# Substitutions in a minibinder against a lipocalin-like protein

The target is a lipocalin-like domain-containing protein from Prevotellaceae.

Target sequence: MTSALMFSSCTLESSDNGDLDGFWHLESVDTLATGKTEDFSQRYVFWGVEHKLIAVKETDTNREKFYFRFEQTGDSLKITQVYKNHWHQDQGEEGGDIPVDELSDDLQHYGINALPEGFKKEALSGSKMILKSKTVRLKFKKF

Starting binder: QEEFFNLLSVPYSKEFSPLIYADFIAAYLWVKGKRSDEEIEEFLDQVKDYFSEEQMKKIRKRVYEKIKARLQ

Co-folded model of the target and the binder:
């Protein structure tokens, strides 16, 4: 028994994307054009990063949920595709996830202001993440 | 009832493990101040019908892990 303290299944989910992997609470949003900061600490906006997807939702609201495909380098995170989700077995044209080609208020609420969207990783550790696009700076804490 | 609805609107993909849902549940419970075993179990009971028994076993374990670790 070499690693009883490492038995947690959590290690299986947290390795694909380095420090980006995990569940992030959006704490604040700076609007770069105005210099104003909106405090999100009392909202429930989360970005959950696992495998090749980011799950995004403000829980306890009726805002739309999304998931993203992404690519990252040492310095950047690019949101390459955005999807709406079909929860039900109810069939739309594709019977599953719906690609999103247009911005919406809900996407902008989550910090997405372009499709595709690009972020510089101004900070990324196991506990803190700061992402800066052309329009906003997003600050997260690891949950 | 409303908590069920809001929780159920989290993103779904077969590429996600049950642990993403557990993370959303744990975060919600933490932010709402629902941190005792009784409060955790009450909420898990409200959502159990949306997941399989196998999924719920994994979700429960992770929710407790995340909440208890944060209480330290």
């Amino acid at each position: 028994m070499t690693s009883a303290l490492m038995f947690s299944s959590c290690t299986l989910e947290s390795s694909d994307n380095g420090d980006l992997d995990g569940f992030w609470h959006l704490e604040s949003v700076d609007t770069l054009a105005t210099g104003k900061t909106e405090d999100f600490s009392q909202r429930y906006v989360f970005w959950g990063v696992e495998h090749k997807l980011i799950a995004v939702k403000e829980t306890d609201t009726n805002r739309e949920k999304f998931y993203f495909r992404f690519e990252q380098t040492g310095d950047s995170l690019k949101i390459t595709q955005v999807y709406k989700n079909h929860w039900h077995q109810d069939q739309g044209e594709e019977g599953g996830d719906i690609p999103v080609d247009e911005l919406s208020d809900d996407l902008q609420h989550y910090g997405i202001n372009a499709l595709p969207e690009g972020f510089k990783k101004e900070a990324l550790s196991g506990s803190k993440m700061i992402l800066k696009s052309k329009t906003v700076r997003l600050k997260f804490k690891k949950f | 009832q409303e908590e069920f609805f809001n929780l159920l609107s989290v993103p779904y993909s077969k590429e996600f493990s049950p642990l993403i849902y557990a993370d959303f549940i744990a975060a919600y419970l933490w932010v709402k101040g629902k941190r005792s075993d009784e409060e955790i179990e009450e909420f898990l009971d409200q959502v159990k019908d949306y997941f399989s028994e196998e999924q719920m076993k994994k979700i429960r374990k992770r929710v407790y892990e995340k909440i208890k670790a944060r209480l330290q």

All structures and effects here are computed predictions, and none has been confirmed by experiment.

## p.Asn6Asp + p.Leu8Met + p.Val10Ile

These substitutions leave predicted affinity essentially unchanged. In the binder's first helix, Asp6 loses the hydrogen bond that Asn6 makes to the backbone of target Thr61. Binder positions 8 and 10 only graze the target before and after, which may explain their tolerance. The starting design remains the current lead.

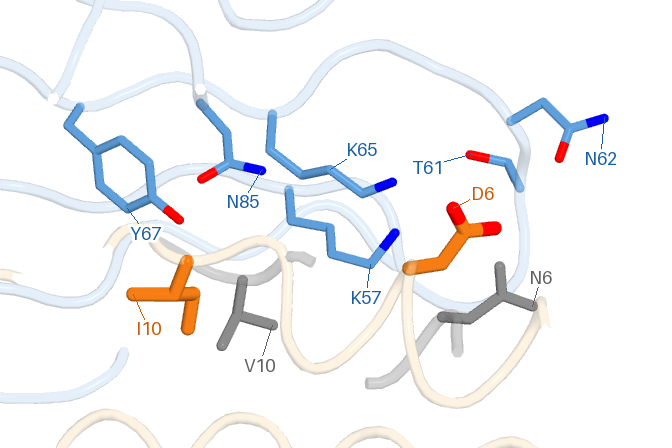
p.Asn6Asp and p.Val10Ile near target Thr61, Lys65 and Asn85, with the old binder overlaid on the new pose (old side chains gray, new ones orange, target residues blue). These views use one predicted model apiece and draw its polar contacts as dashes; the text follows the consensus of the predictions, so the two can differ.

## p.Ala27Phe + p.Glu65Asp

This pair is expected to reduce affinity. Ala27, in the binder's second helix, sits against target Phe23, Phe46 and Phe143. The larger Phe27 reaches target His25 and Tyr44 but loses Phe46, and the binder shifts, separating its Phe24 from target Ala55. Crowding is a plausible cause, since binder position 65 makes no lasting contact.

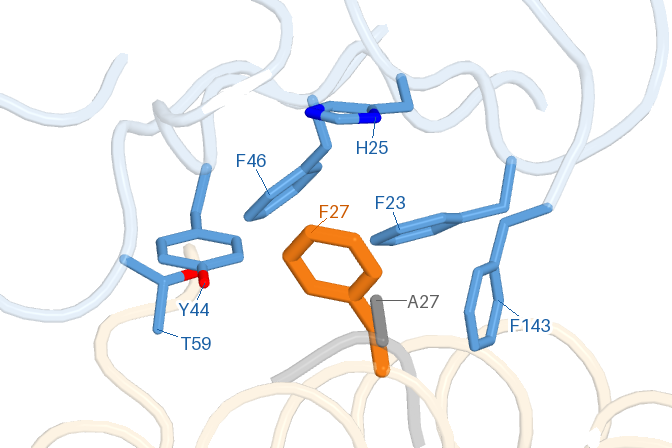
p.Ala27Phe among target Phe23, His25, Tyr44, Phe46 and Phe143.

## p.Leu8Met + p.Leu19Ile + p.Phe24Leu

Predicted affinity decreases sharply. In the second helix, Leu24 keeps the contacts of Phe24 with target Phe23 and Lys57 but loses Ala55, while Ile19 only brushes target Glu13, against which Leu19 rests. Met8 was tolerated earlier, so poorer packing along this helix is the likelier explanation.

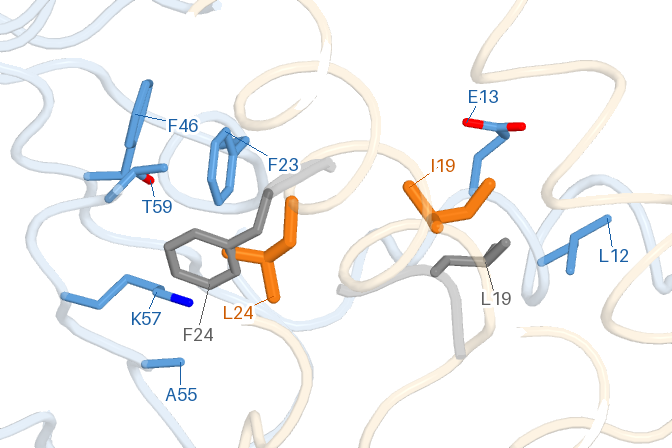
p.Phe24Leu and p.Leu19Ile with target Glu13, Phe23, Ala55 and Lys57.

## p.Leu8Phe + p.Ala27Asn + p.Trp30Phe

The result is a large predicted loss, and the complex cannot be modelled reliably. Asn27 puts a polar amide where alanine meets the target's phenylalanines, and Phe30 shrinks a ring that lies against target Phe143. Either could be costly, as could the bulkier binder residue 8.

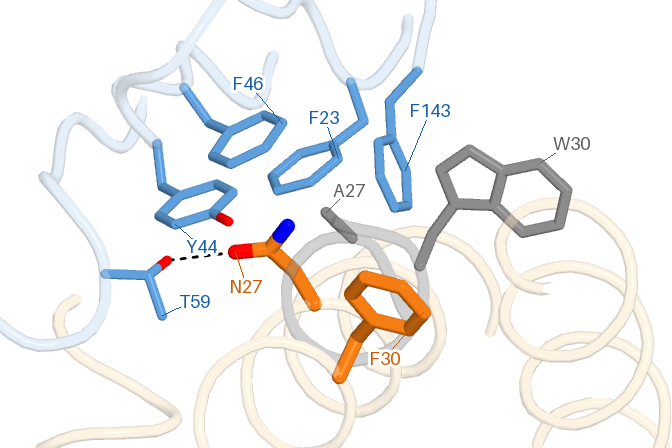
p.Ala27Asn and p.Trp30Phe with target Phe23, Tyr44, Phe46 and Phe143.

## p.Pro11Phe + p.Ala27Phe

Predicted affinity decreases for this mutant. In the binder's loop, Phe11 trades proline's contact with target Tyr67 for Phe46 and Ala55. Phe27 again loses target Phe46, and binder Phe24 again leaves target Ala55. The repetition suggests that position 27 has little room, although the shift also brings binder Glu3 near the like-charged target Asp60.

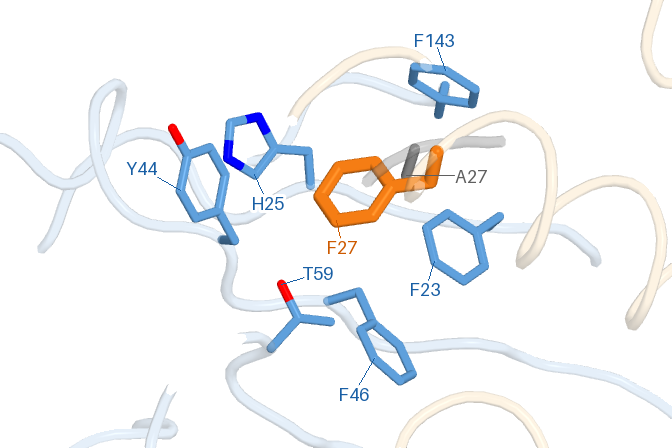
p.Ala27Phe beside target Phe23, His25, Tyr44 and Phe143.

## p.Glu15Tyr + p.Arg70Trp

These substitutions are expected to reduce affinity greatly, and no dependable binding arrangement emerges. Tyr15 removes the loop's salt bridge to target Arg69, while Trp70 replaces a flexible arginine that rests on target Phe143 from the fourth helix. Both exchange a charge for a bulky ring, and their effects cannot be separated.

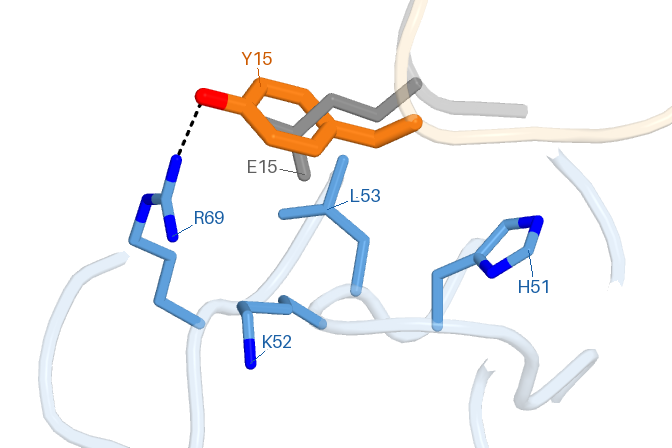
p.Glu15Tyr with target His51, Lys52, Leu53 and Arg69.

## p.Val10Leu + p.Ser13Lys + p.Ile20Met

This combination yields a predicted gain. Where binder Ser13 hardly reaches target Leu53, Lys13 lies against Leu53 and Tyr67 and forms a salt bridge with Asp97. Met20 adds target Val49 to isoleucine's contact with Gly48, while Leu10 stays peripheral. Longer reach probably helps, though the credit is shared. The mutant becomes the current lead.

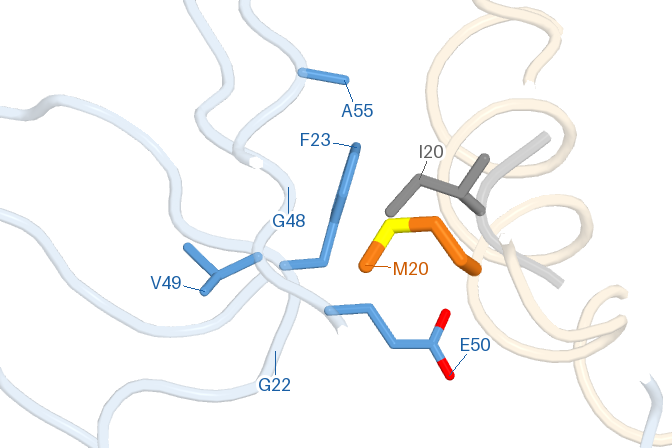
p.Ile20Met beside target Gly48, Val49 and Glu50.

## p.Lys14Arg + p.Glu15Ile

Predicted affinity holds about level. Binder residue 14 has no persistent contact in either form. Ile15 still meets target Leu53 but loses a backbone hydrogen bond to His51, and binder Lys13 slips off target Leu53 and Tyr67. These loop contacts appear individually dispensable, and the current lead stays.

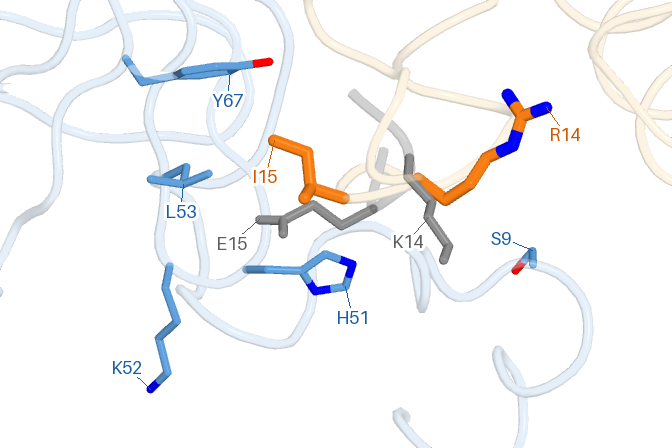
p.Glu15Ile and p.Lys14Arg near target His51, Leu53 and Tyr67.

## p.Glu15Leu + p.Phe16Leu + p.Asp23Tyr

Together these are expected to reduce affinity. Binder Phe16 spans target Glu50, Leu53, Ala55 and Tyr67, whereas Leu16 keeps only Ala55. Leu15 moves from target His51 and Leu53 to Tyr67, and Tyr23 contacts target Phe23 as aspartate does. Since isoleucine was tolerated at 15, the lost ring at 16 is a reasonable suspect.

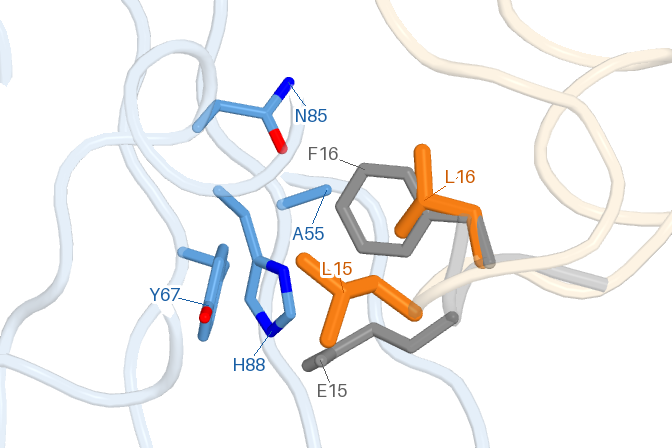
p.Glu15Leu and p.Phe16Leu near target Ala55 and Tyr67, with the old binder overlaid on the new pose.

## p.Glu15Lys + p.Tyr28Asp + p.Trp30Lys

There is little predicted change. Binder Lys15 takes up the contacts with target Leu53, Tyr67 and Asp97 that binder Lys13 gives up, so one lysine seems to stand in for the other. Asp28 keeps tyrosine's contact with target Thr59, and Lys30 lies against target Phe143. None is carried forward.

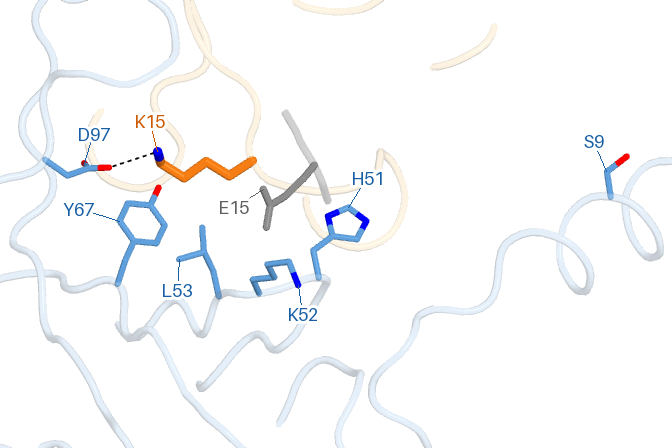
p.Glu15Lys with target Leu53, Tyr67 and Asp97.

## p.Ser9Gly + p.Phe24Trp

Predicted affinity increases. Binder Trp24 retains target Phe23, Ala55 and Lys57 and adds Phe46 and Val56, suggesting that its larger ring covers these strands better. Gly9, like serine, makes little contact, but its flexibility may help binder Leu10 form a backbone hydrogen bond with target Lys65. Binder Phe16 loses target Glu50 and Leu53. This mutant is now the current lead.

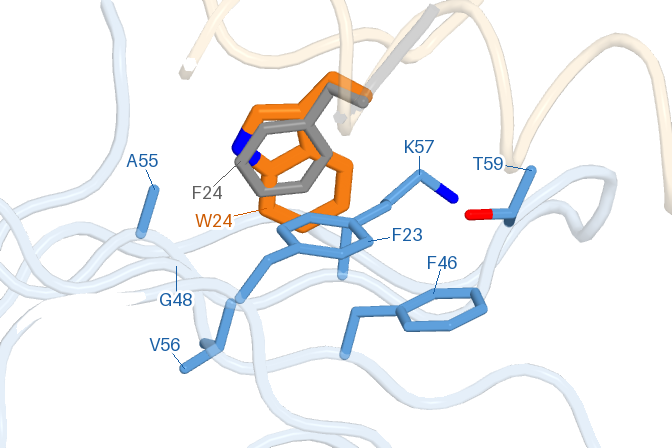
p.Phe24Trp among target Phe23, Phe46, Ala55, Val56 and Lys57.

## p.Phe16His + p.Ala27Val

A large predicted loss follows. The more polar His16 leaves target Ala55 and hydrogen-bonds to Tyr67. Val27 keeps alanine's aromatic neighbors and adds target Thr59, but the binder shifts and its Asn6 and Leu10 lose their hydrogen bonds to target Lys65. Even a small branched side chain may be too much at 27, though His16 could also be responsible.

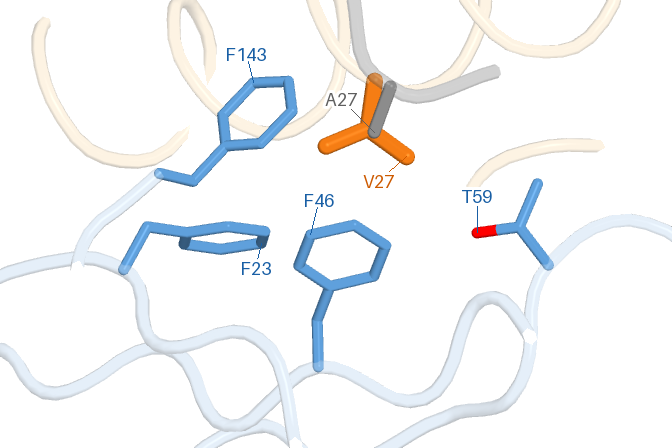
p.Ala27Val with target Phe23, Phe46, Thr59 and Phe143.

## p.Lys66Tyr + p.Arg70Met

This pair is expected to reduce affinity. In the fourth helix, Tyr66 still touches target Phe143 but loses lysine's hydrogen bond to its backbone, and Met70 loses arginine's contact altogether. Phe143 ends the target chain as modelled, so its terminal carboxylate may favor a positive charge nearby.

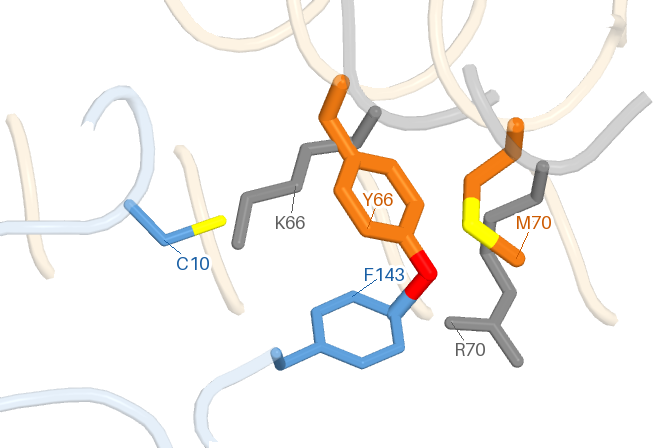
p.Lys66Tyr and p.Arg70Met near target Cys10 and Phe143.

## p.Leu7Lys + p.Ala27Gly

These substitutions are expected to enhance affinity. Binder position 7 has no lasting contact before or after. Gly27 touches the target's aromatic patch more lightly than alanine, while binder Trp30 gains contact with target Tyr44. Removing the methyl group may let the helix settle better, outweighing lost contacts at binder Leu10 and Pro11, although Lys7 could contribute indirectly. Both enter the current lead.

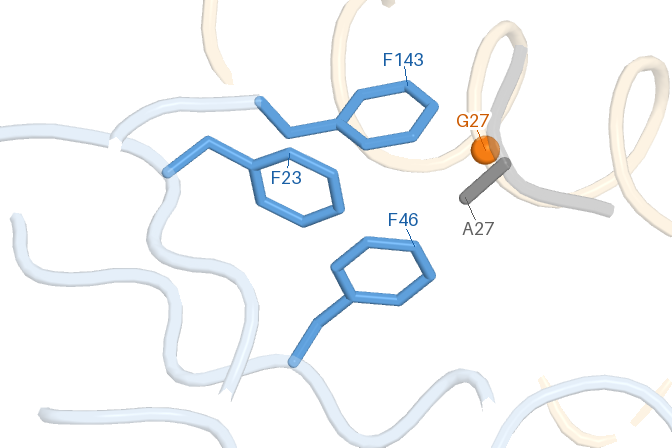
p.Ala27Gly facing target Phe23, Phe46 and Phe143.

## p.Gln55Glu + p.Arg70Gln

Predicted affinity decreases steeply. Binder Gln70 still rests on target Phe143, and position 55 makes no stable contact in either form. Binder Glu2 and Glu3 lose target Asn85 and Trp87. Both substitutions make the binder more negative, but the contacts do not explain so large a loss.

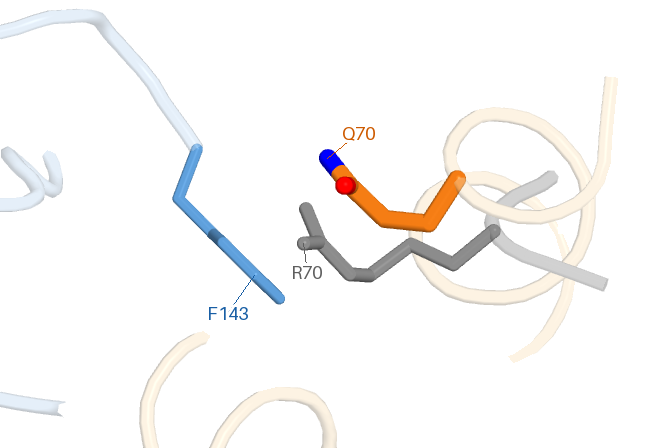
p.Arg70Gln beside target Phe143.

## p.Val31Ala + p.Arg70Gln

This mutant is predicted to be roughly neutral. Ala31, in the second helix, keeps valine's contacts with target Tyr44 and Thr59 but loses Asp60. Gln70 again rests on target Phe143, and binder Glu2 and Glu3 again lose their partners. The previous drop therefore seems to need Glu55, unless Ala31 compensates here. The current lead stands.

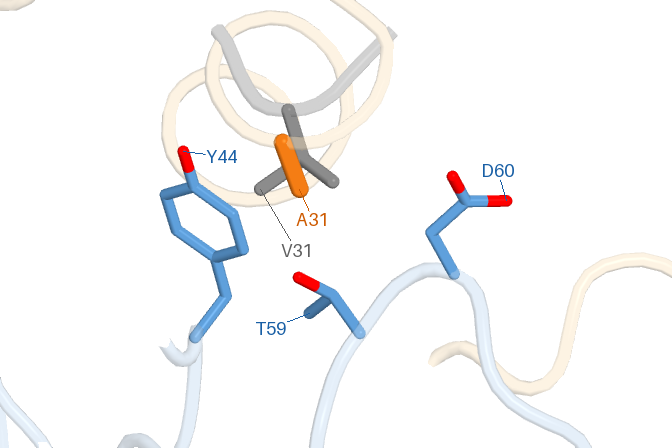
p.Val31Ala with target Tyr44, Thr59 and Asp60.

## The resulting design

The best design carries p.Leu7Lys + p.Ser9Gly + p.Val10Leu + p.Ser13Lys + p.Ile20Met + p.Phe24Trp + p.Ala27Gly. Its interface is confidently modelled, with a large predicted gain over the start.

Final binder: QEEFFNKLGLPYKKEFSPLMYADWIAGYLWVKGKRSDEEIEEFLDQVKDYFSEEQMKKIRKRVYEKIKARLQ

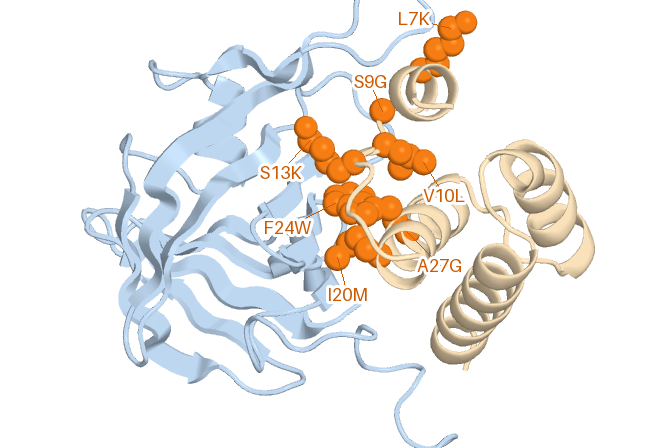
The final complex, with the target pale blue, the binder pale orange and side chains that differ from the start as orange spheres.

## What the predictions favor

The binder's second helix carries the core of the interface. The predictions favor a large aromatic at 24, ideally tryptophan, over target Phe23, Phe46 and Ala55 to Lys57, with a flexible methionine at 20 along target Gly48 to Glu50. Position 27 appears to need minimal bulk, preferably glycine: every mutant with something larger than alanine there shows a predicted loss.

In the binder's loop, they favor phenylalanine at 16 and a lysine, at 13 or 15, that reaches across target Leu53 and Tyr67 to Asp97. Near target Phe143, they favor keeping binder Lys66, while position 70 can accept glutamine in some settings.

Leucine at 24, leucine or histidine at 16, and added negative charge in the fourth helix are best avoided. Because substitutions always come in groups here, each of these preferences remains an inference.